# Tuning a minibinder against an ASCH domain

The target was an ASCH domain-containing protein from the Terrabacteria group, possibly a single domain of a larger protein. Its binding site was formed mainly by a lysine-bearing loop and a tyrosine-rich segment running from a loop into a strand.

Target sequence: MKEKIIVISILSYYAKQIFAGTKHFEFRKSPIKNEDLNKPVYVYSAKEDKKIIGKFEVSKVHKGNLDEILKITGYDKRQDKGEIENYFKNSETCFALELSCVNKFTCPLSLSEMRKIQSNITMPQYYTYIYSNNPLFDKIKKLK

Starting binder, 78 residues: MTREEKVAFFREVAETMKDEDLTAEQAVNKVVQALEVLDSPPSEQEKRRMAARFRASGGKDQDRVAFRLMMDYLEANA

A model of the two together, with the target as the first chain:
């Protein structure tokens, strides 16, 4: 079975909060698979940044309605609660990915650099796998 | 992932494509990435058909085309 790494796309506004240590959950409308828990997840900081800037692991997936998720994550007491409420405004089921092992890289990898290695590479809309036969696999795994 | 969670995953993937100016090949790559997460990698011939679908749309409604393609895969592999 081919070895793989996990890449997730997060808007740079929220990615900065994660690696600054002020955001401990990632909110999504679907879970990640159980087999992907507690494995390195490389973060593509999207839009304004366009770089893989660090990694974390997902230790747990919380599932519930909005009120349950806000309470579990402590966002019910945060000033930015409204951003999460707006994201989930049409959702009955909400997911919060609990983050651990957060590590910001000193030498990020830009999309431009990745495209010099694989010209047709696109970053995921949520998350994806990059397998060991992909020329980017070793490049990404070596980031520190 | 339940069927409902897979549909939510596909919807989230498709919705984020609305403001991207993607080539047909880039749009196919986004769909392929989502299908690979669900252990449903498309064949090379299937990828070519997807590219033709995105080209026929003229770069319009890529989110709707992508969602339809992913749902078709879910139904065919159910």
């Amino acid at each position: 079975m081919k070895e793989k790494i996990i890449v997730i796309s997060i808007l740079s506004y929220y990615a900065k909060q994660i690696f600054a240590g002020t955001k401990h959950f990632e909110f999504r409308k679907s879970p990640i698979k159980n087999e992907d828990l507690n494995k390195p997840v490389y973060v593509y900081s999207a839009k304004e940044d366009k770089k893989i800037i660090g990694k974390f692991e997902v230790s747990k997936v919380h599932k519930g309605n909005l009120d349950e998720i806000l309470k579990i994550t402590g966002y019910d007491k945060r000033q930015d609660k409204g951003e999460i409420e707006n994201y989930f405004k049409n959702s009955e089921t909400c997911f919060a990915l609990e983050l651990s092992c957060v590590n910001k890289f000193t030498c990020p990898l830009s999309l431009s650099e990745m495209r010099k290695i694989q010209s047709n590479i696109t970053m995921p809309q949520y998350y994806t796998y990059i397998y060991s036969n992909n020329p980017l696999f070793d490049k990404i795994k070596k980031l520190k | 992932m339940t069927r409902e969670e897979k549909v939510a995953f596909f919807r989230e993937v498709a919705e984020t494509m609305k403001d991207e100016d993607l080539t047909a090949e880039q749009a196919v790559n986004k769909v392929v990435q989502a299908l690979e997460v669900l252990d449903s990698p498309p064949s090379e011939q299937e990828k070519r058909r997807m590219a033709a679908r995105f080209r026929a749309s003229g770069g319009k409604d890529q989110d709707r085309v992508a969602f339809r393609l992913m749902m078709d895969y879910l139904e065919a592999n159910a």

Helix 1 of the binder lay along target residues Arg28 to Pro31 and Gln125 to Tyr127. Helix 2 followed the target from Asn120 to Tyr129 and ended beside its Lys33.

All structures and outcomes here were computed, and none was measured in an experiment. Each variant made one mutation in the incumbent, the best design up to that point, and was compared with it.

## Helix 2 and the tyrosine-rich segment

Mutating binder Glu36 to Met, in helix 2, was predicted to be beneficial. The glutamate had only grazed target Tyr129 and Tyr131, whereas methionine settled against Tyr127, Thr128 and Tyr129. Binder Thr16 and Lys30 also gained hydrogen bonds to target Gln125. A flexible, nonpolar side chain probably suited this aromatic surface better than a carboxylate, which is costly to remove from water. The variant became the incumbent.

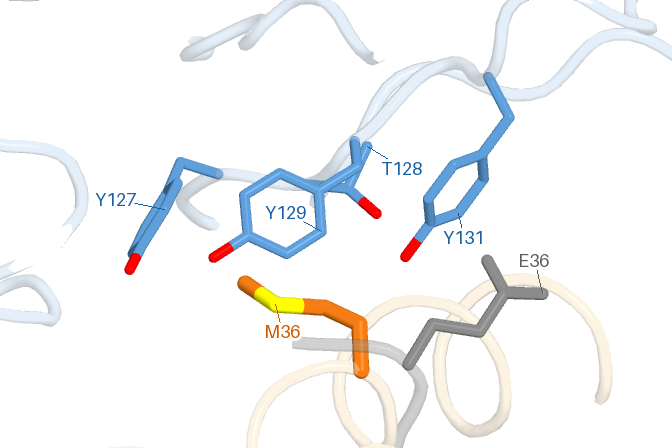
Binder Glu36 to Met beside target Tyr127, Thr128, Tyr129 and Tyr131, with the old side chain gray, the new one orange and target residues blue. Here and below, any dashes link polar atoms that lie close in one sampled model; a bond that most other predictions lack is treated as absent in the text.

Binder Lys30 to Gln, in the same helix, was predicted to be beneficial. Lysine had hydrogen-bonded to target Gln125 and the backbone of Met123. Glutamine bonded to the backbones of both and exchanged contact with target Thr122 for Pro124. An amide can both donate and accept hydrogen bonds, which may have matched this exposed main chain. Gln30 was carried forward with Met36.

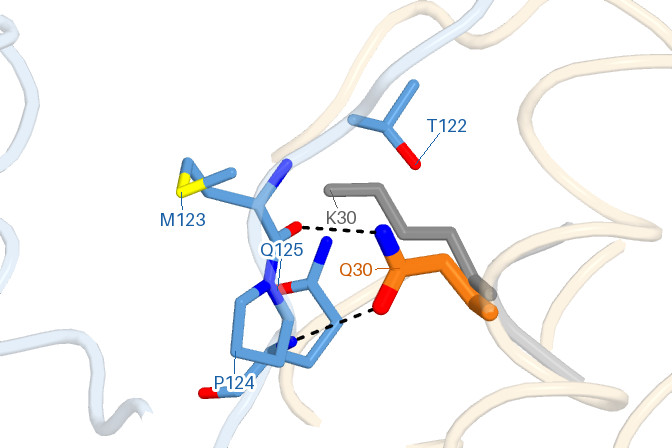
Binder Lys30 to Gln beside target Thr122, Met123, Pro124 and Gln125.

## Helix 1 and its flanking loops

In helix 1, binder Phe9 to Met was predicted to be strongly deleterious. The phenyl ring had rested against target Tyr126 and Tyr127, but methionine reached only Tyr126. Nearby, binder Glu12 lost contact with target Arg28 and its hydrogen bonds to the backbone of Lys29 and Ser30. The rigid ring may have both bridged the tyrosines and positioned the helix.

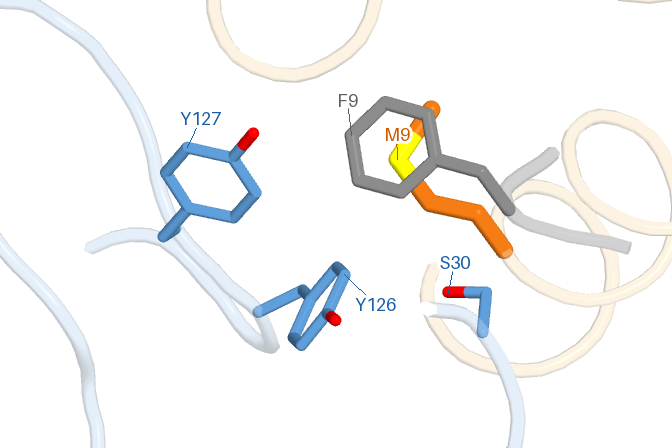
Binder Phe9 to Met with target Ser30, Tyr126 and Tyr127.

The prediction for binder Glu15 to Trp, farther along helix 1, was deleterious. Both side chains merely brushed target Lys29, and a new salt bridge between binder Glu12 and target Arg28 did not rescue the variant. The contacts explained little, although removing a negative charge near a lysine could have mattered.

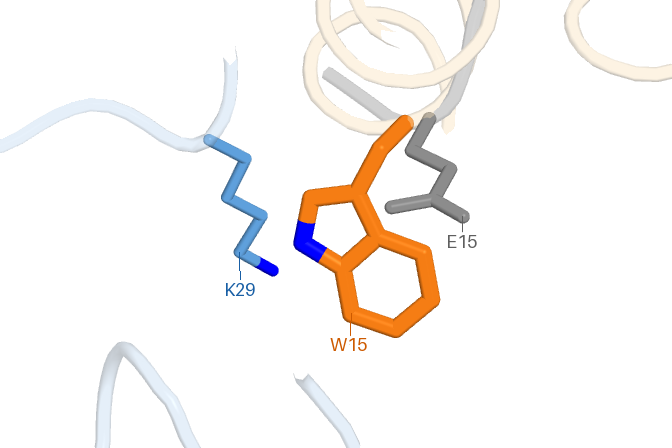
Binder Glu15 to Trp near target Lys29.

A variant changing binder Phe9 to Gln was predicted to be strongly deleterious. Like methionine, glutamine retained target Tyr126 and lost Tyr127, while binder Glu12 gave up the same contacts as before. Since polar and nonpolar replacements behaved alike, the ring's shape seemed to matter beyond its hydrophobicity.

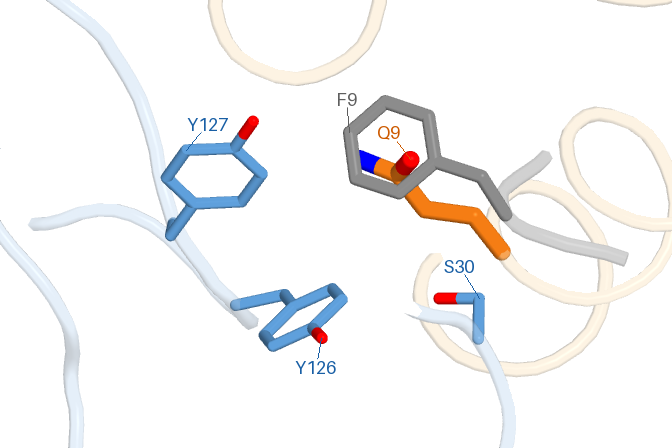
Binder Phe9 to Gln with target Ser30, Tyr126 and Tyr127.

Binder Glu20 to Asp, in the loop after helix 1, was predicted to be neutral. The shorter acid preserved the salt bridge to target Lys47 and added a hydrogen bond to Gln125, while binder Val37 stopped leaning on target Lys33. Either length apparently placed the charge adequately. The incumbent kept Glu20.

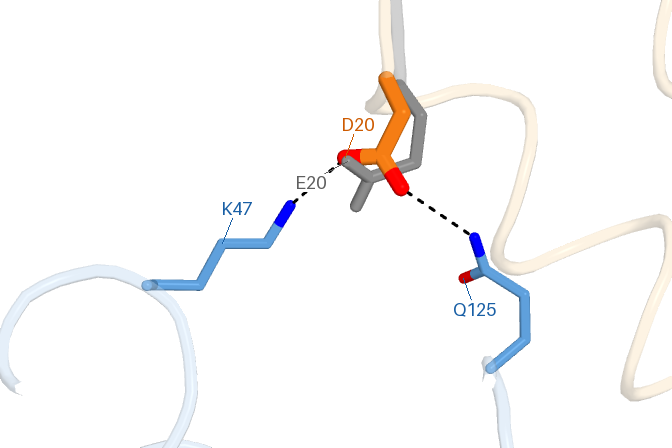
Binder Glu20 to Asp with target Lys47 and Gln125.

At the binder's amino terminus, Met1 to Asp was predicted to be strongly deleterious. Methionine had stretched across target Pro31, Ile32 and Lys33. Aspartate touched only Lys33 and formed no salt bridge with it. Despite that positive charge, this patch appeared to favor a long nonpolar side chain.

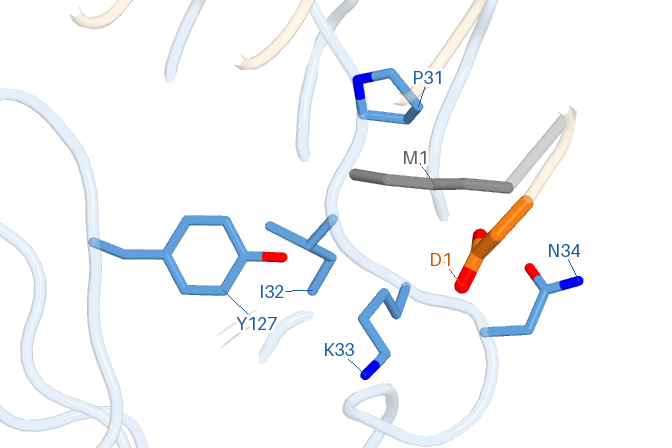
Binder Met1 to Asp beside target Pro31, Ile32 and Lys33.

## Along the target loop from Lys29 to Lys33

Changing binder Val37 to Ala, near the end of helix 2, was predicted to be strongly deleterious. Valine had nestled among target Lys33, Tyr127, Thr128 and Tyr129. Alanine kept the main-chain hydrogen bond to Lys33, but its side chain met only Tyr127. Binder Thr16 and Met17 also lost interactions with target Gln125. Removing valine's branches probably left a gap where the target's loop and strand met.

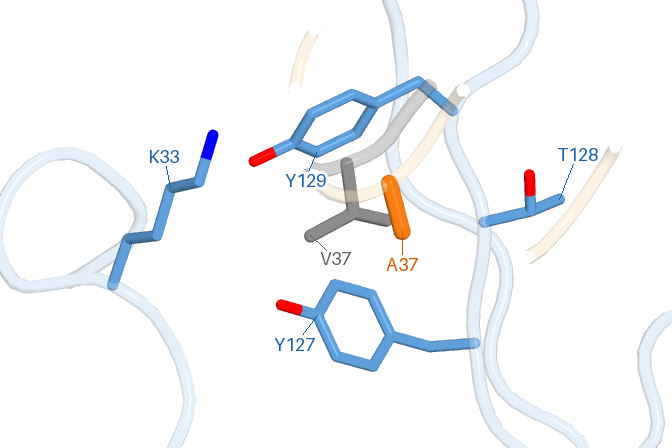
Binder Val37 to Ala among target Lys33, Tyr127, Thr128 and Tyr129.

For binder Ala8 to Gln, in helix 1, the predicted effect was deleterious. Alanine had scarcely reached target Lys29 and Ser30, while glutamine pressed against Ser30 and Phe95. The added contact did not explain the decline, though partly burying an amide without a hydrogen-bond partner might have carried a cost.

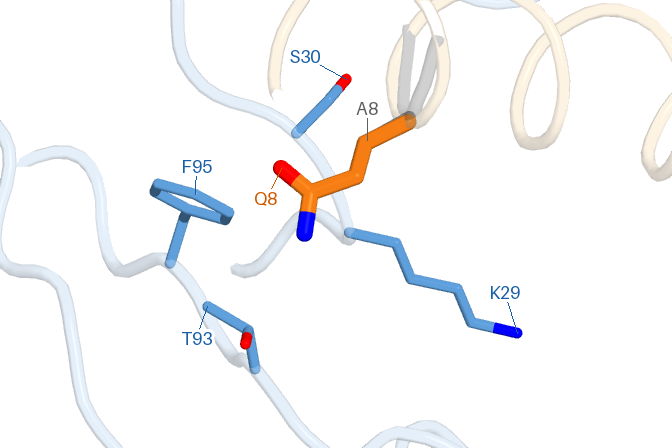
Binder Ala8 to Gln near target Lys29, Ser30 and Phe95.

Binder Glu5 to Pro, early in helix 1, was predicted to be strongly deleterious. Proline stayed against target Pro31 but could not replace glutamate's salt bridge to Lys63, and binder Met1 slipped off Pro31. The lost charge pair was a plausible cause, perhaps compounded by proline's constraint on the backbone.

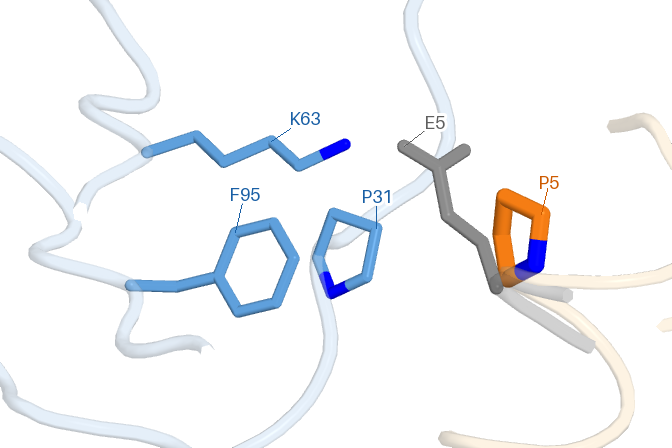
Binder Glu5 to Pro with target Pro31, Lys63 and Phe95.

At the same position, binder Glu5 to Trp was predicted to be strongly deleterious. The indole spread over target Pro31, Ile32 and Lys33, yet the bridge to Lys63 disappeared and binder Met1 again left Pro31. That such different replacements shared these losses suggested that the acid, or the placement of Met1, mattered more than extra coverage.

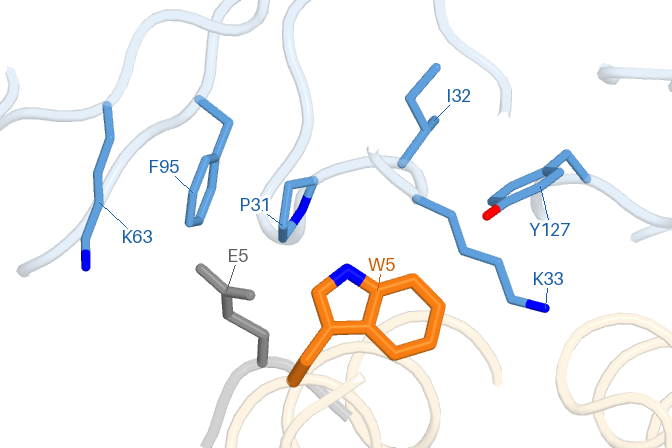
Binder Glu5 to Trp with target Pro31, Ile32, Lys33 and Lys63.

The mutation of binder Glu15 to Tyr was predicted to be deleterious. Glutamate's glancing contact with target Lys29 gave way to no consistent contact at all. Binder Gln30 also drew away from target Pro124, and binder Val37 from target Tyr129. As with tryptophan, a ring with little to rest on may have been a poor trade for a negative charge.

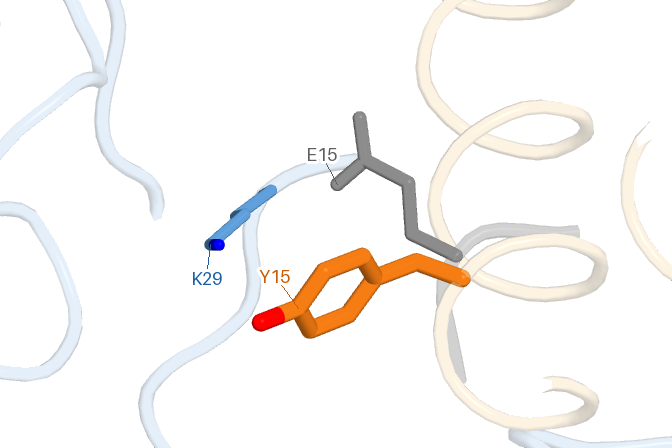
Binder Glu15 to Tyr near target Lys29.

Shortening binder Glu12 to Asp, midway along helix 1, was predicted to be deleterious. Glutamate had lain against target Arg28, Lys29 and Tyr126 and hydrogen-bonded to Lys29, Ser30 and Tyr87. Aspartate held on to Lys29 and Ser30 alone. Because the charge was unchanged, the likely deficit was reach.

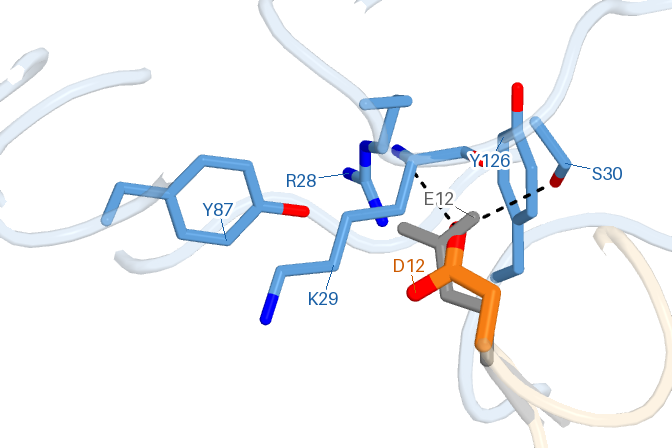
Binder Glu12 to Asp among target Arg28, Lys29, Ser30, Tyr87 and Tyr126.

Binder Phe9 to Ser was predicted to be strongly deleterious. In place of the ring's contacts with target Tyr126 and Tyr127, serine only skimmed Ser30 and Tyr126. In helix 2, binder Gln33 and Val37 both lost interactions with target Thr128. Every replacement of Phe9 had lost Tyr127, supporting the inference that this position needed to span both tyrosines.

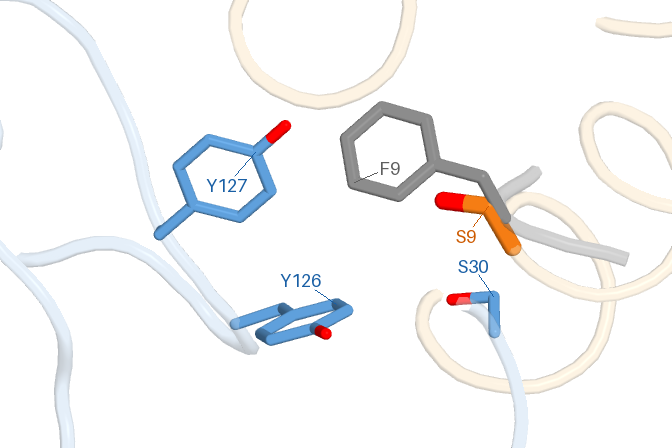
Binder Phe9 to Ser with target Ser30, Tyr126 and Tyr127.

## Around the carboxyl ends of the helices

In the loop between the helices, binder Glu20 to Ile was predicted to be deleterious. Isoleucine gave up the salt bridge to target Lys47 and made only faint contact with Gln125. Set beside the neutral outcome for aspartate, this pointed to negative charge as the useful feature.

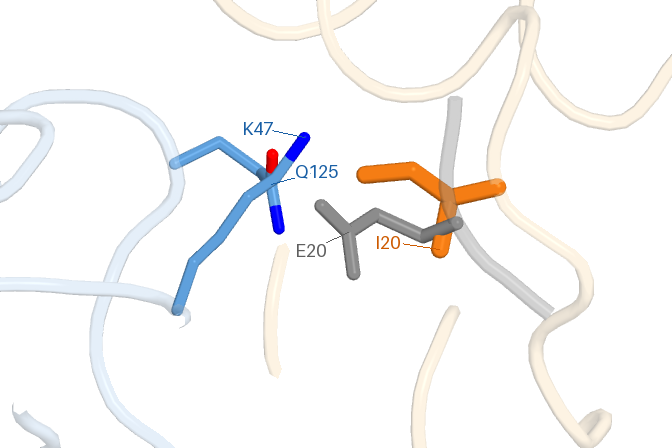
Binder Glu20 to Ile with target Lys47 and Gln125.

Binder Thr16 to Gly, late in helix 1, was predicted to be beneficial. Threonine had rested against target Gln125 and hydrogen-bonded to it, whereas glycine hardly met it. The contacts did not account for the gain, and glycine usually destabilizes helices. Relief of crowding around Gln125 was one possibility. Gly16 joined Gln30 and Met36 in the new incumbent.

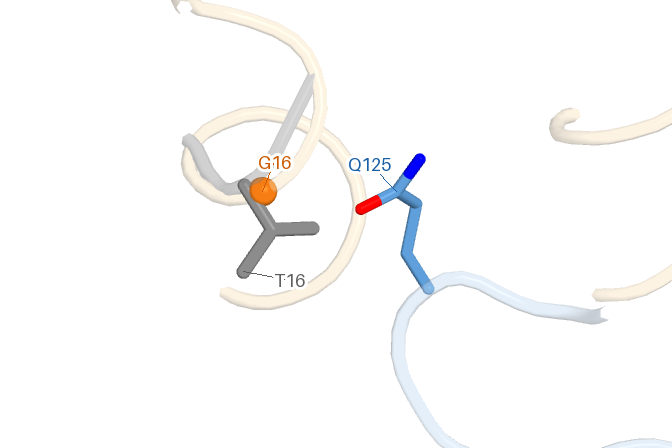
Binder Thr16 to Gly beside target Gln125.

Enlarging binder Val37 to Tyr, in helix 2, was predicted to be deleterious. Tyrosine kept valine's partners, added target Ile32 and Tyr129, and hydrogen-bonded to target Asp36 and the Lys33 backbone. Elsewhere, binder Met1 lost target Pro31. Binder Glu12 lost target Arg28 and its bond to the Lys29 backbone, though it gained a salt bridge to that lysine. The large ring may have won local contacts by shifting helix 1. The incumbent retained Val37.

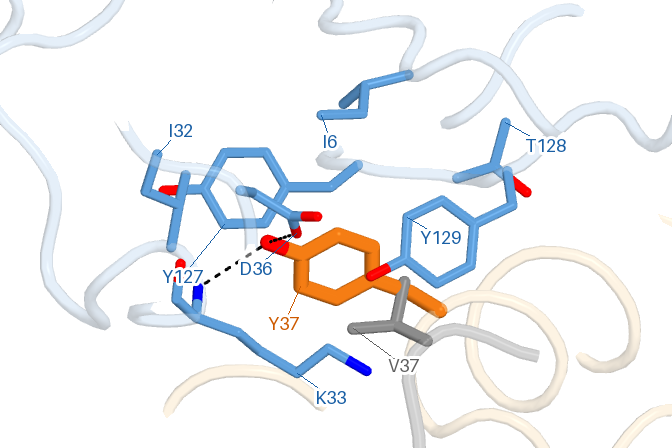
Binder Val37 to Tyr among target Ile32, Lys33, Asp36, Tyr127, Thr128 and Tyr129.

## The whole interface

The best design combined Thr16 to Gly, Lys30 to Gln and Glu36 to Met. It was predicted to be far better than the starting binder, and its interface was modelled with confidence.

Final binder: MTREEKVAFFREVAEGMKDEDLTAEQAVNQVVQALMVLDSPPSEQEKRRMAARFRASGGKDQDRVAFRLMMDYLEANA

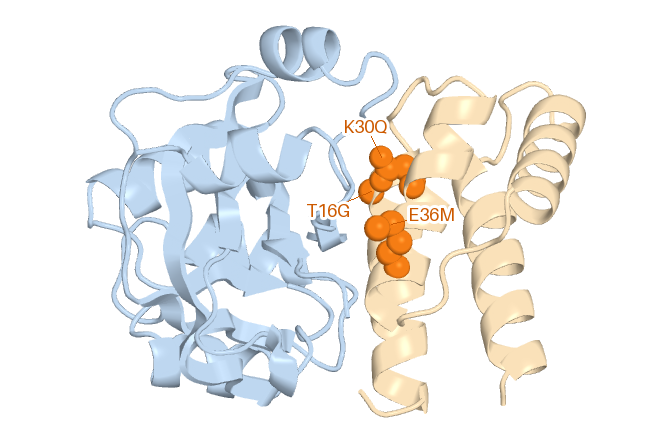
The final complex, with the target pale blue, the binder pale orange and the side chains that differ from the start as orange spheres.

Against this target, the predictions favored well-fitted nonpolar side chains. Binder Phe9 spanned target Tyr126 and Tyr127, binder Met1 covered the loop at target Pro31, and binder Val37 suited the space beside target Lys33 better than a smaller or larger residue. Methionine was preferred to glutamate at binder position 36, although its partners varied and it finally rested on target Tyr131.

Among the binder's polar positions, the predictions favored an amide at 30 for the backbone of target Met123 and Gln125, a full-length glutamate at 12 for the network around target Ser30 and Tyr87, and either acid at 20 for target Lys47. Glutamate also did best at binder positions 5 and 15. In the final model Glu15 formed a salt bridge with target Lys29, but the bridge from Glu5 to target Lys63 was absent, leaving that explanation tentative. Small residues were preferred at binder positions 8 and 16.

The changes to avoid, by these predictions, were removing the ring at 9, placing a short acid at 1, shortening 12, resizing 37, and trading the acids at 5, 15 or 20 for hydrophobic residues. Added contact alone was a poor guide, since larger side chains at 5, 8 and 37 touched more of the target and were still predicted to be deleterious.